How does an antibody hold a helical surface where aliphatic side chains lie among small polar residues and long, positively charged arginines? Covering hydrocarbon is favorable, but taking water away from a charge or a hydroxyl has a price. That is the problem posed by small ribosomal subunit protein bS20 from Verrucomicrobiota. All structures and binding effects described here are computed predictions, not laboratory measurements.

Target sequence: MPNIKSAKRRMRSDEVKQTRNRGIKSSLKTAERRLDDAIKDGNKENTSSALKDVNSSYDRAAKHGVIHASKASRKKSRLAARANAAA

Starting antibody Fv: VH: EVQLVQSGAEVKKPGSSVKVSCKASGGSLFFHAVSWVRQAPGQGLEWMGVIIPIVRVANYAQKFQGRVTITADESTSTAYMELSSLRSEDTAVYYCARSLYWEDPLDYWGQGTLVTVSS VL: NFMLTQPHSVSESPGKTVTISCTRSSGSIDDNHVQWYQQRPGSAPTTVIYEDDQRPSGVPDRFSGSIDSSSNSASLTISGLKTEDEADYYCQSYDSSLGVRVFGGGTKLTVL

Modelled complex:
């Protein structure tokens, strides 16, 4: 029979990790919003900086298993296209 | 048990910058949010900003936007807060604090770092 | 963004009950959770209430939190007041639209 304390710990750990990953994903959306704001303002330097930041954040999220690498690649491609279309 | 250990007190001149460190021991800052909160003498708590180190996304209170930079080094489990263009009203104790996510309770606090700005 | 307004000071006798209010200036107090922190002189704050009404392990059950939507406020209630409860108390909430934490101005509790 599984150890009750061990089972409780695994369930609690899973819930913490899932909540943590949801929060990290939410912060990625914040970084995307900053890129969109920089594009809307028409500031090329801020747009380039925000694009670098959001791309780095997606790469780091993929490296640490928060999102799949293929999802990160698609997101970076779409964000770059959005920034380039505005240039 | 997680402890947040901050760098020592600093005395600065107006117009200079200060960079305060916050190192986690007994755990990691890696997957958590790290906030910086200051308290001027005899005053209340003032939230300055937050970073999520794993993705290096930071956000700042409007009052400090342009003067504060919050960074992190996940390899050393250390967060940093740099405040530039210091004024005498920036004299305060600066705390780092950890939460699971930036809306969650600040569950661990550093001991505080006194920064004194005087001519 | 919004402000959280607390009384500057409150006082009450040992064994009595005190309530510290925290009123949100705009938007709804129900939009985000409210935390309460206790700060003793010379020390970092510690959490006494999180998620409106939850107590961390080790916080006595005479500490309680509540939300009053009609007055757009949160309250920290300390019953059976003890001299060691003398401290500064801060409420804190979150502004999701700006991504920032908002602290109340703090309340000095004196136990006479």
């Amino acid at each position: 029979m599984p150890n009750i304390k061990s089972a409780k710990r695994r369930m609690r750990s899973d819930e913490v990790k899932q909540t943590r990953n949801r929060g990290i994903k939410s912060s990625l959306k914040t970084a995307e919003r900053r890129l969109d704001d920089a594009i809307k303002d028409g500031n090329k330097e801020n747009t380039s900086s925000a694009l670098k930041d959001v791309n780095s954040s997606y790469d780091r999220a993929a490296k640490h298993g928060v999102i799949h690498a293929s999802k990160a690649s698609r997101k970076k491609s779409r964000l770059a296209a959005r920034a380039n279309a505005a240039a | 048990e997680v402890q947040l250990v901050q760098s020592g007190a600093e005395v600065k001149k107006p117009g200079s910058s200060v960079k305060v460190s916050c190192k986690a021991s007994g755990g990691s800052l890696f997957f958590h949010a790290v906030s910086w909160v200051r308290q001027a003498p005899g005053q209340g708590l003032e939230w300055m900003g937050v970073i999520i180190p794993i993705v290096r996304v930071a956000n700042y209170a409007q009052k400090f936007q342009g003067r504060v930079t919050i960074t992190a080094d996940e390899s050393t489990s250390t967060a940093y807060m740099e405040l530039s263009s210091l004024r005498s009203e920036d004299t305060a104790v600066y705390y780092c604090a950890r939460s699971l996510y930036w809306e969650d309770p600040l569950d661990y606090w550093g001991q505080g770092t006194l920064v004194t700005v005087s001519s | 963004n919004f402000m959280l307004t607390q009384p500057h000071s409150v006082s009450e006798s040992p064994g009595k009950t005190v309530t510290i209010s925290c009123t949100r200036s705009s938007g709804s107090i129900d939009d985000n959770h409210v935390q309460w922190y206790q700060q003793r002189p010379g020390s970092a704050p510690t959490t006494v209430i999180y998620e409106d009404d939850q107590r961390p392990s080790g916080v006595p059950d005479r500490f309680s939190g509540s939300i009053d939507s009609s007055s757009n406020s949160a309250s920290l209630t300390i019953s059976g007041l003890k001299t060691e409860d003398e401290a500064d108390y801060y409420c804190q909430s979150y502004d999701s639209s700006l991504g920032v934490r908002v602290f109340g101005g703090g309340t000095k509790l004196t136990v006479l």

HC and LC mark the binder's heavy and light chains, each numbered sequentially rather than by an antibody scheme. The starting design is our first running best.

## Trial 1: HC 30 and 59

What is the predicted binding consequence of HC F30R with N59E?

Result: Decline, and a steep one. HC Phe30 lies against target His64, and HC Asn59 hydrogen-bonds to target Arg34. The variant cannot be placed reliably, so we have no new contacts to compare and cannot divide the blame.

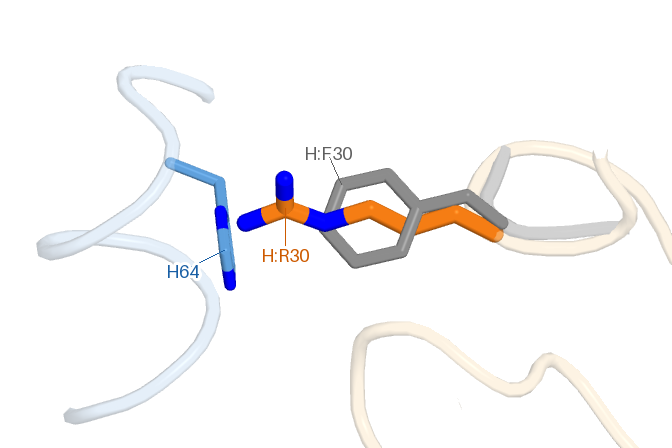
HC F30R overlaid on the earlier pose near target His64, with the old side chain gray, the new one orange and the target blue. The close-ups each come from a single predicted structure, whose polar contacts are dashed; the text counts only contacts that most of the models share.

## Trial 2: HC 54

How would HC I54Y change engagement with the target?

Result: Predicted engagement weakens greatly. HC Ile54, in CDR-H2, rests against target Ile24 and His64 while its backbone hydrogen-bonds to Arg60. With tyrosine, no dependable pose emerges. Its long aromatic side chain probably does not fit this space.

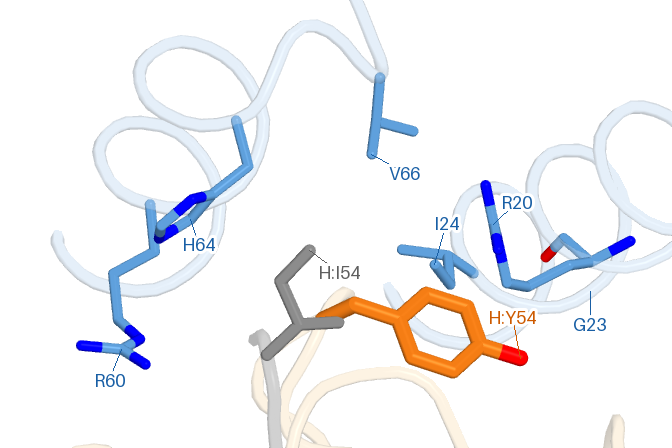
HC I54Y overlaid on the earlier pose, among target Ile24, Arg60, His64 and Val66.

## Trial 3: HC 32 and 54

Would HC H32Y with I54L hurt the binder's grip?

Result: No, the modelled grip improves, and this becomes the running best. HC Leu54 keeps all of isoleucine's contacts, and neither residue at HC 32 touches the target steadily. The pose shifts, and HC Leu100 leaves target Arg20. Leucine's branching may fit better, but the contacts do not explain the gain.

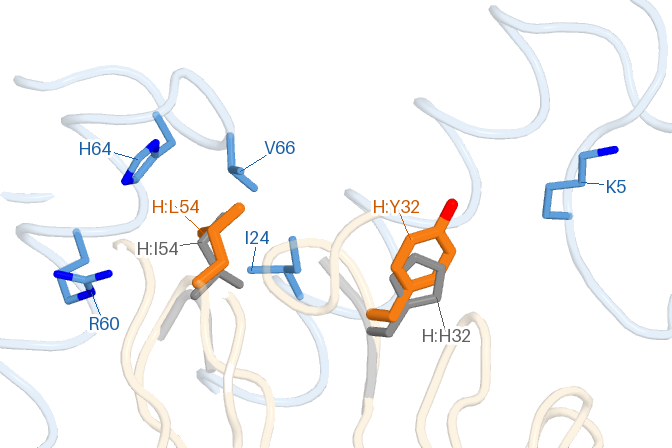
HC I54L and H32Y, with target Lys5, Ile24, Arg60 and His64.

## Trial 4: HC 53

Would HC P53E help or hurt the interaction?

Result: It is predicted to hurt. In the running best, HC Pro53 only grazes target Arg60, whereas glutamate makes both a salt bridge and a backbone hydrogen bond to it. The pose also shifts. Proline restricts the backbone, and that control of loop shape may be worth more than the added bonds.

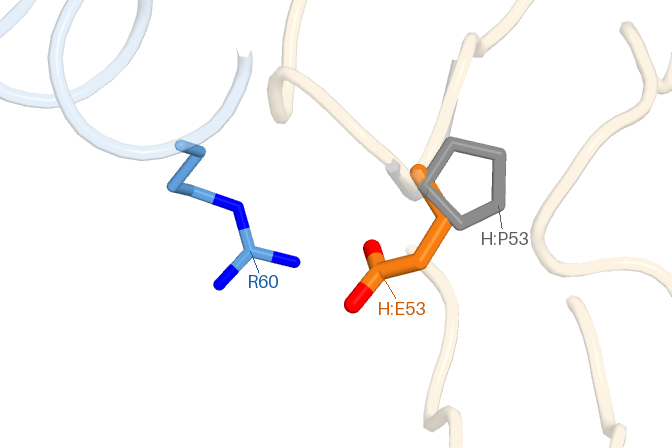
HC P53E beside target Arg60.

## Trial 5: HC 31 and 101

Does HC F31N with Y101L weaken or strengthen the association?

Result: Neither, by prediction, so the running best stands. HC Asn31 lies against target Arg20 as phenylalanine does. HC Leu101 keeps target Gly23 but gives up tyrosine's packing and hydrogen bond with Ser26. As the pose shifts, HC Leu100 leaves target Thr19, while target Lys5 gains packing from LC His33 and a salt bridge from LC Asp52. Gains and losses may cancel.

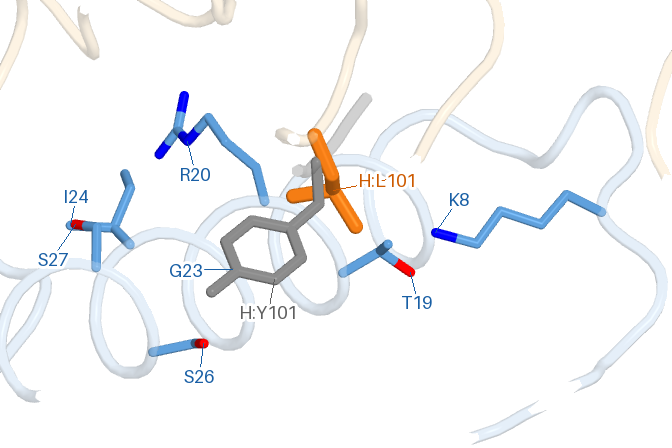
HC Y101L, with target Thr19, Gly23 and Ser26.

## Trial 6: HC 54, 55 and 98

What verdict describes the expected effect of HC L54S, V55I and R98K on binding?

Result: Decline, by a wide margin. HC Leu54 and Val55 both cover target Ile24, while HC Arg98 has no stable target contact. The variant finds no convincing pose. Trading leucine's hydrocarbon for a small hydroxyl group is a plausible cause, though it is not tested alone.

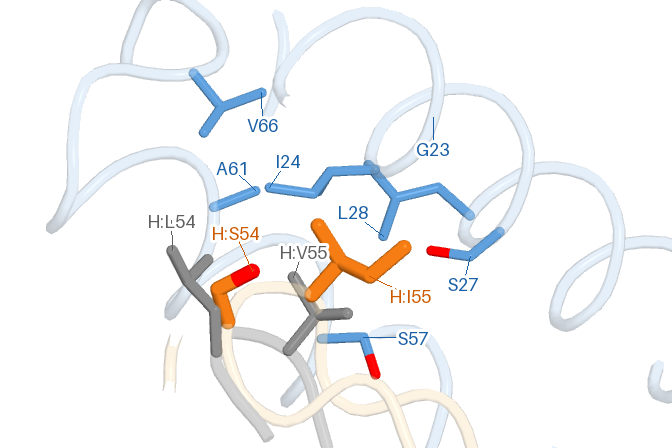
HC V55I and L54S overlaid on the earlier pose, near target Ile24, Leu28, Ser57 and Ala61.

## Trial 7: HC 31, 101 and 104

How would HC F31L, Y101G and D104S change engagement?

Result: Computed engagement strengthens greatly, and all three mutations enter the running best. HC Leu31 still meets target Arg20. HC Gly101 gives up the hydrogen bond to target Ser26 and only brushes Thr19 and Gly23; HC Ser104 just reaches Thr19, where aspartate has no steady contact.

The new packing appears elsewhere: HC Ile52 on target Ile24, HC Asn59 on target Thr30, and HC Trp102 on target Gly23. A less bulky CDR-H3 may let its neighbors settle against the helix, but the credit belongs to the set.

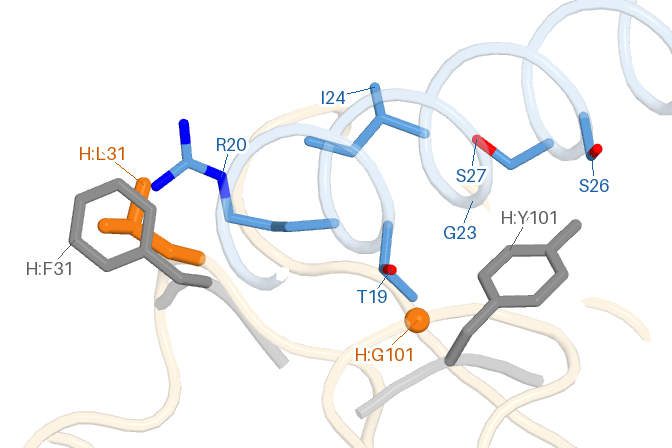
HC Y101G and F31L, with target Thr19, Arg20, Gly23 and Ser26.

## Trial 8: HC 31, 52 and 55

Would HC L31Y, I52R and V55N hurt the grip?

Result: Yes, predicted binding is much weaker. HC Leu31 meets target Arg20, HC Ile52 covers target Ile24 and Ser27, and HC Val55 nestles among target Ile24, Leu28, Ser57 and Ala61. The variant has no trustworthy pose. A charge and an amide are probably costly to bury on this largely nonpolar patch.

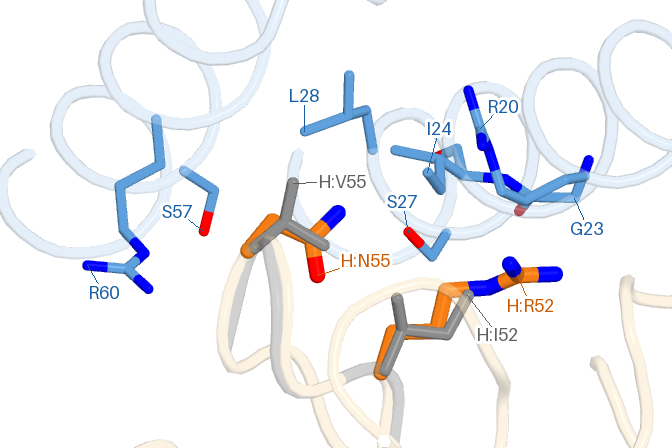
HC V55N and I52R overlaid on the earlier pose, with target Ile24, Ser27, Leu28 and Ser57.

## Trial 9: HC 54, 57 and 102

Would HC L54V, V57Y and W102N help or hurt?

Result: They hurt the modelled interaction badly. HC Val54 keeps leucine's partners, and HC Tyr57 keeps target Ser27 while exchanging Ala31 for Thr30. HC Asn102 retains none of tryptophan's packing on target Gly23, Ser26 and Ser27. HC Tyr32 gains target Arg20, but HC Ile52 loses target Ile24 and HC Asn59 loses target Thr30. The missing indole is the leading suspect.

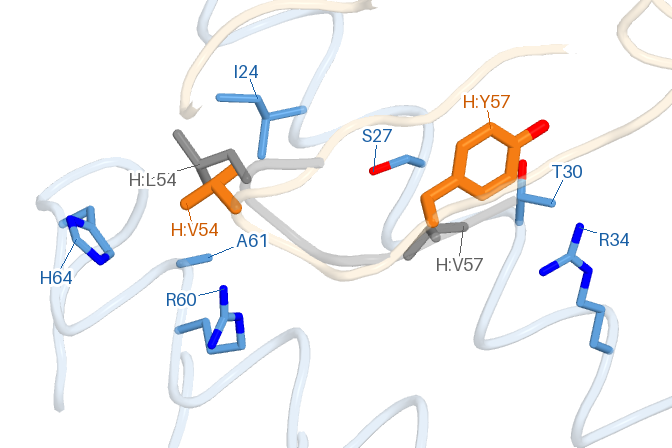
HC L54V and V57Y, with target Ile24, Ser27, Thr30 and His64.

## Trial 10: HC 56, 57 and 58

Do HC R56D, V57N and A58E weaken or strengthen the association?

Result: They sharply weaken it in the prediction. HC Arg56 packs against target Arg60 despite their like charges, HC Val57 touches target Ser27 and Ala31, and the HC Ala58 backbone hydrogen-bonds to target Arg34. Acids near two arginines look attractive, yet no reliable pose results. Lost packing or an altered loop may outweigh any attraction.

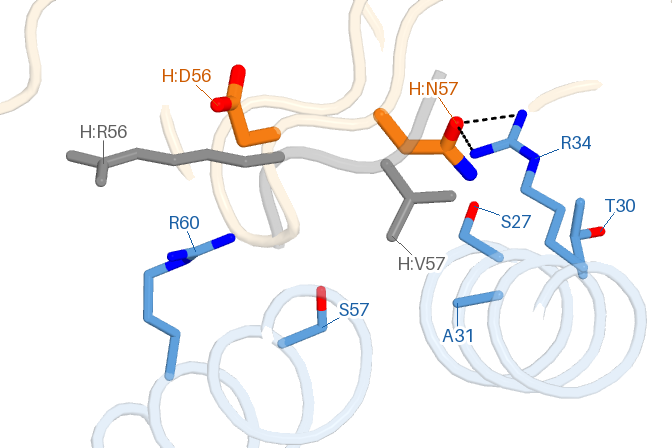
HC V57N and R56D, with target Ser27, Ala31, Arg34 and Arg60.

## Trial 11: HC 59 and 100

What is the computed binding consequence of HC N59Q with L100G?

Result: Decline, and a large one. HC Gln59 trades packing on target Thr30 for a hydrogen bond to Arg34. HC Leu100 spans target Val16, Thr19 and Arg20, whereas glycine scarcely reaches the last two. Uncovering that stretch of helix probably matters, although both mutations may contribute.

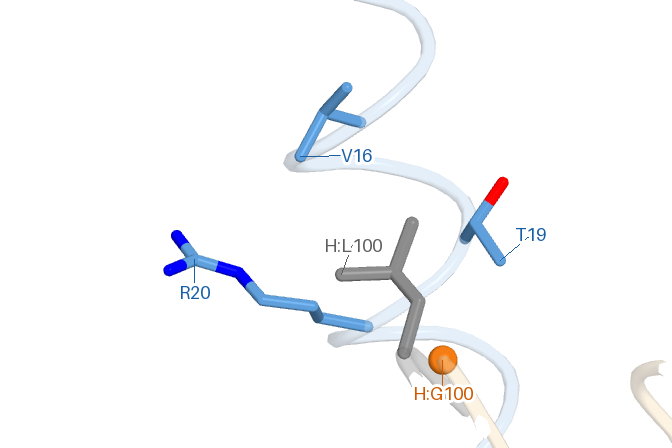
HC L100G, with target Val16, Thr19 and Arg20.

## Trial 12: HC 100 and 102

How would HC L100R with W102R change engagement?

Result: Engagement is expected to weaken. HC Arg100 keeps only target Val16, and HC Arg102 replaces broad packing with hydrogen bonds to target Ser27 and Thr30. The shifted pose adds contacts, including LC Glu51 on target Arg9, but pulls HC Val55 off target Ala61. Flexible cations seem poor substitutes for hydrophobic cover on an already basic protein.

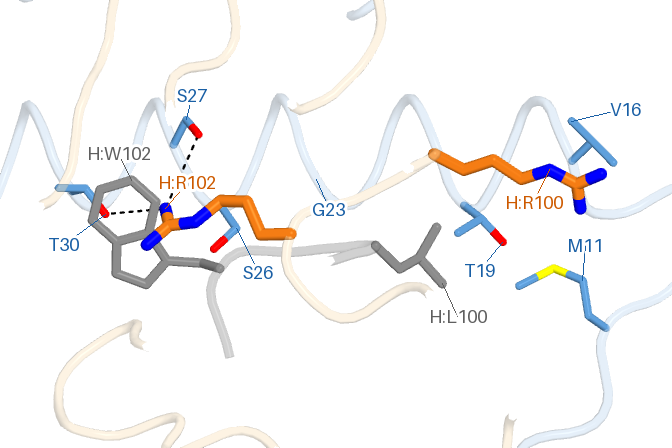
HC W102R and L100R, with target Val16, Thr19, Ser27 and Thr30.

## Trial 13: HC 30

Would HC F30L hurt the grip?

Result: No, binding is predicted to hold steady, and the running best keeps phenylalanine. Its ring lies against target His64, while leucine only skims His64 and Arg60. This aromatic contact apparently contributes little.

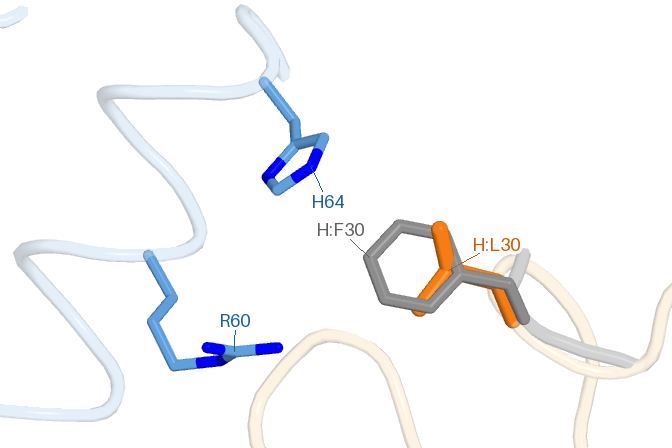
HC F30L, with target Arg60 and His64.

## Trial 14: HC 52, 58 and 100

Would HC I52N, A58E and L100I help or hurt?

Result: They hurt predicted binding severely. HC Asn52 exchanges packing on target Ile24 and Ser27 for a hydrogen bond to Ser27. HC Glu58 loses the backbone bond to target Arg34, and HC Ile100 keeps target Arg20 but trades Val16 and Thr19 for Gly23.

The binder shifts, and despite some new contacts, HC Leu54 loses target His64, while HC Val55 loses target Ile24 and its backbone bond to Ser57. Unseating CDR-H2 is a likely explanation.

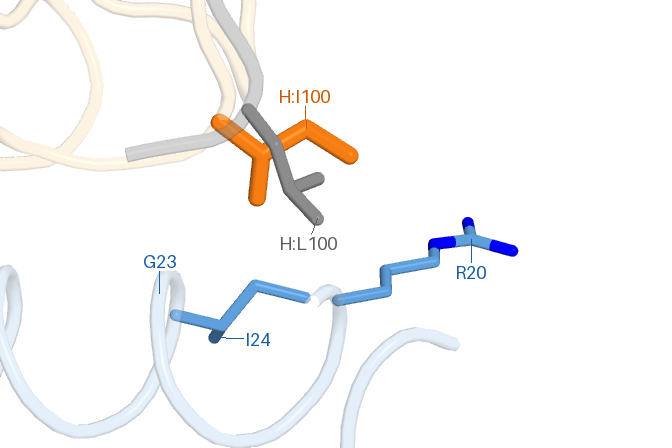
HC L100I, with the earlier binder overlaid on the new pose, near target Arg20, Gly23 and Ile24.

## Trial 15: HC 58, 102 and 104

Do HC A58Y, W102T and S104H weaken or strengthen the association?

Result: The modelled association is far weaker. HC Tyr58 keeps the backbone bond to target Arg34 and adds packing there, and HC His104 now rests on target Thr19. However, HC Thr102 makes no lasting contact, and HC Ile52 loses target Ile24. The additions apparently cannot make up for the tryptophan.

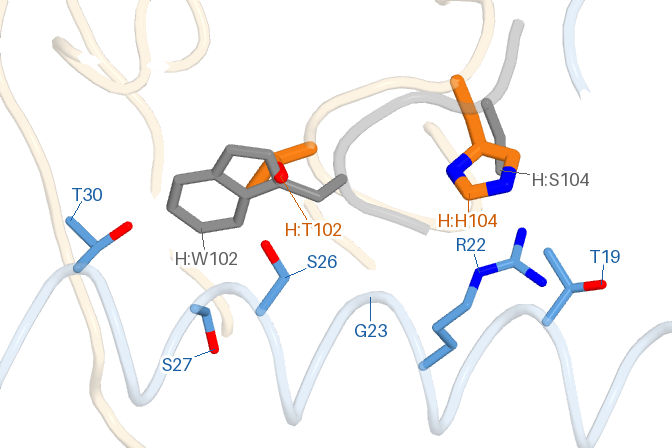
HC W102T and S104H, with target Thr19, Gly23, Ser26 and Ser27.

## Trial 16: HC 101

Which word sums up the predicted binding effect of HC G101A?

Result: None, so glycine stays in the running best. Both residues just brush target Thr19 and Gly23. HC Asn59 loses target Thr30 and HC Trp102 loses target Gly23, at no evident cost. Glycine's special flexibility therefore seems unnecessary here.

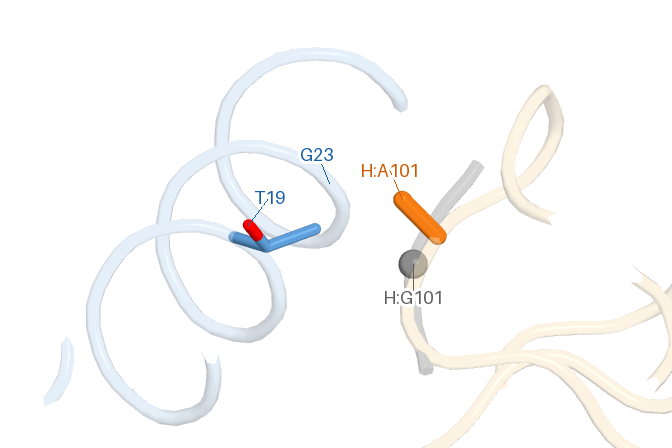
HC G101A, with target Thr19 and Gly23.

## Trial 17: HC 31

How would HC L31E change engagement?

Result: Predicted engagement strengthens, giving a new running best. Glutamate packs against target Arg20 just as leucine does. Its methylene groups can maintain that contact while its negative charge may complement the basic surroundings. No salt bridge appears, so the electrostatic explanation remains an inference.

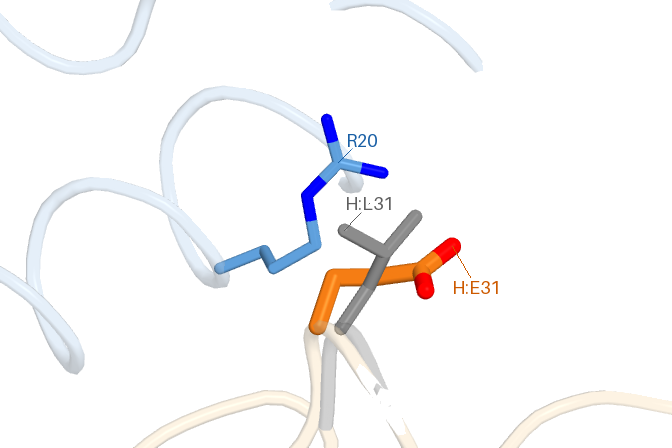
HC L31E beside target Arg20.

## Trial 18: HC 31 and 102

Would HC E31F with W102F hurt the grip?

Result: Yes, binding is expected to weaken. HC Phe31 keeps target Arg20 and adds His64, but carries no charge. HC Trp102 in the running best spans target Gly23, Ser26, Ser27 and Thr30, while phenylalanine covers only the serines. HC Ile52 also loses target Ser27, and HC Val55 loses target Leu28. The lost charge, the smaller ring or both could be responsible.

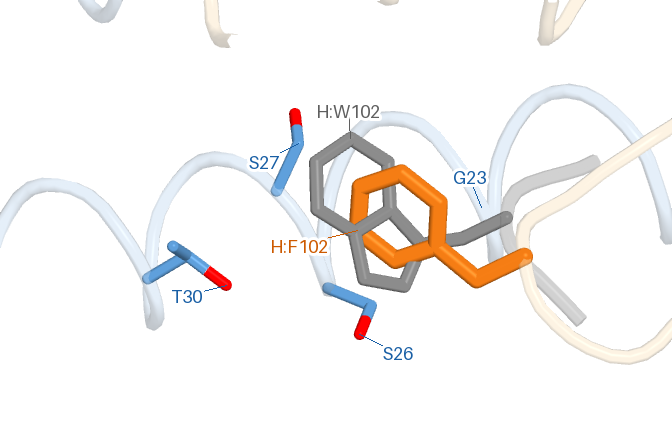
HC W102F, with target Gly23, Ser26, Ser27 and Thr30.

## What the predictions favor

The best design overall is that of trial 17, carrying HC F31E, H32Y, I54L, Y101G and D104S relative to the start. Its predicted binding is far better than the starting design's, and its interface is modelled with confidence.

Final sequence: VH: EVQLVQSGAEVKKPGSSVKVSCKASGGSLFEYAVSWVRQAPGQGLEWMGVIIPLVRVANYAQKFQGRVTITADESTSTAYMELSSLRSEDTAVYYCARSLGWESPLDYWGQGTLVTVSS VL: NFMLTQPHSVSESPGKTVTISCTRSSGSIDDNHVQWYQQRPGSAPTTVIYEDDQRPSGVPDRFSGSIDSSSNSASLTISGLKTEDEADYYCQSYDSSLGVRVFGGGTKLTVL

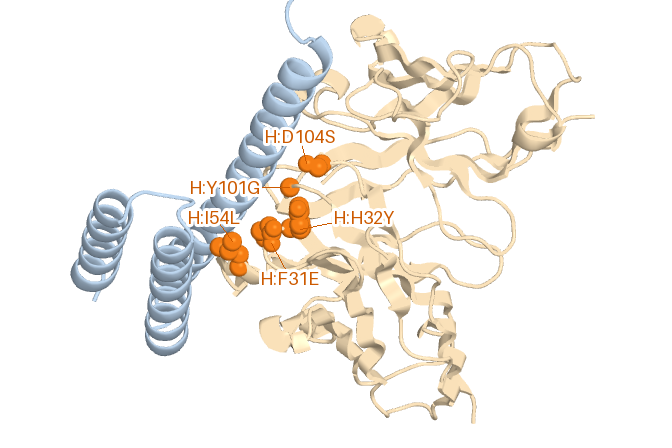
The whole final complex, with the target pale blue, the binder pale orange and the side chains that differ from the start as orange spheres.

So what does this target want? The predictions favor an aliphatic CDR-H2, with HC Ile52, Leu54 and Val55 gathered around target Ile24. Proline is preferred to glutamate at HC 53, and the loop's backbone supplies hydrogen bonds to target Arg34, Ser57 and Arg60.

In CDR-H3, they favor HC Leu100 against target Val16 and Thr19, glycine or alanine at HC 101, and the broad ring of HC Trp102 over the small target residues Gly23, Ser26, Ser27 and Thr30. In CDR-H1, glutamate suits HC 31 beside target Arg20, while HC 30 accepts either phenylalanine or leucine.

The predictions argue against tyrosine at HC 54. With less certainty, because those mutations come in groups, they also disfavor polar replacements in the aliphatic cluster, acids at HC 56 and 58, and smaller or positively charged residues at HC 100 and 102. On this basic surface, an added acid is favored where the existing packing and pose survive it.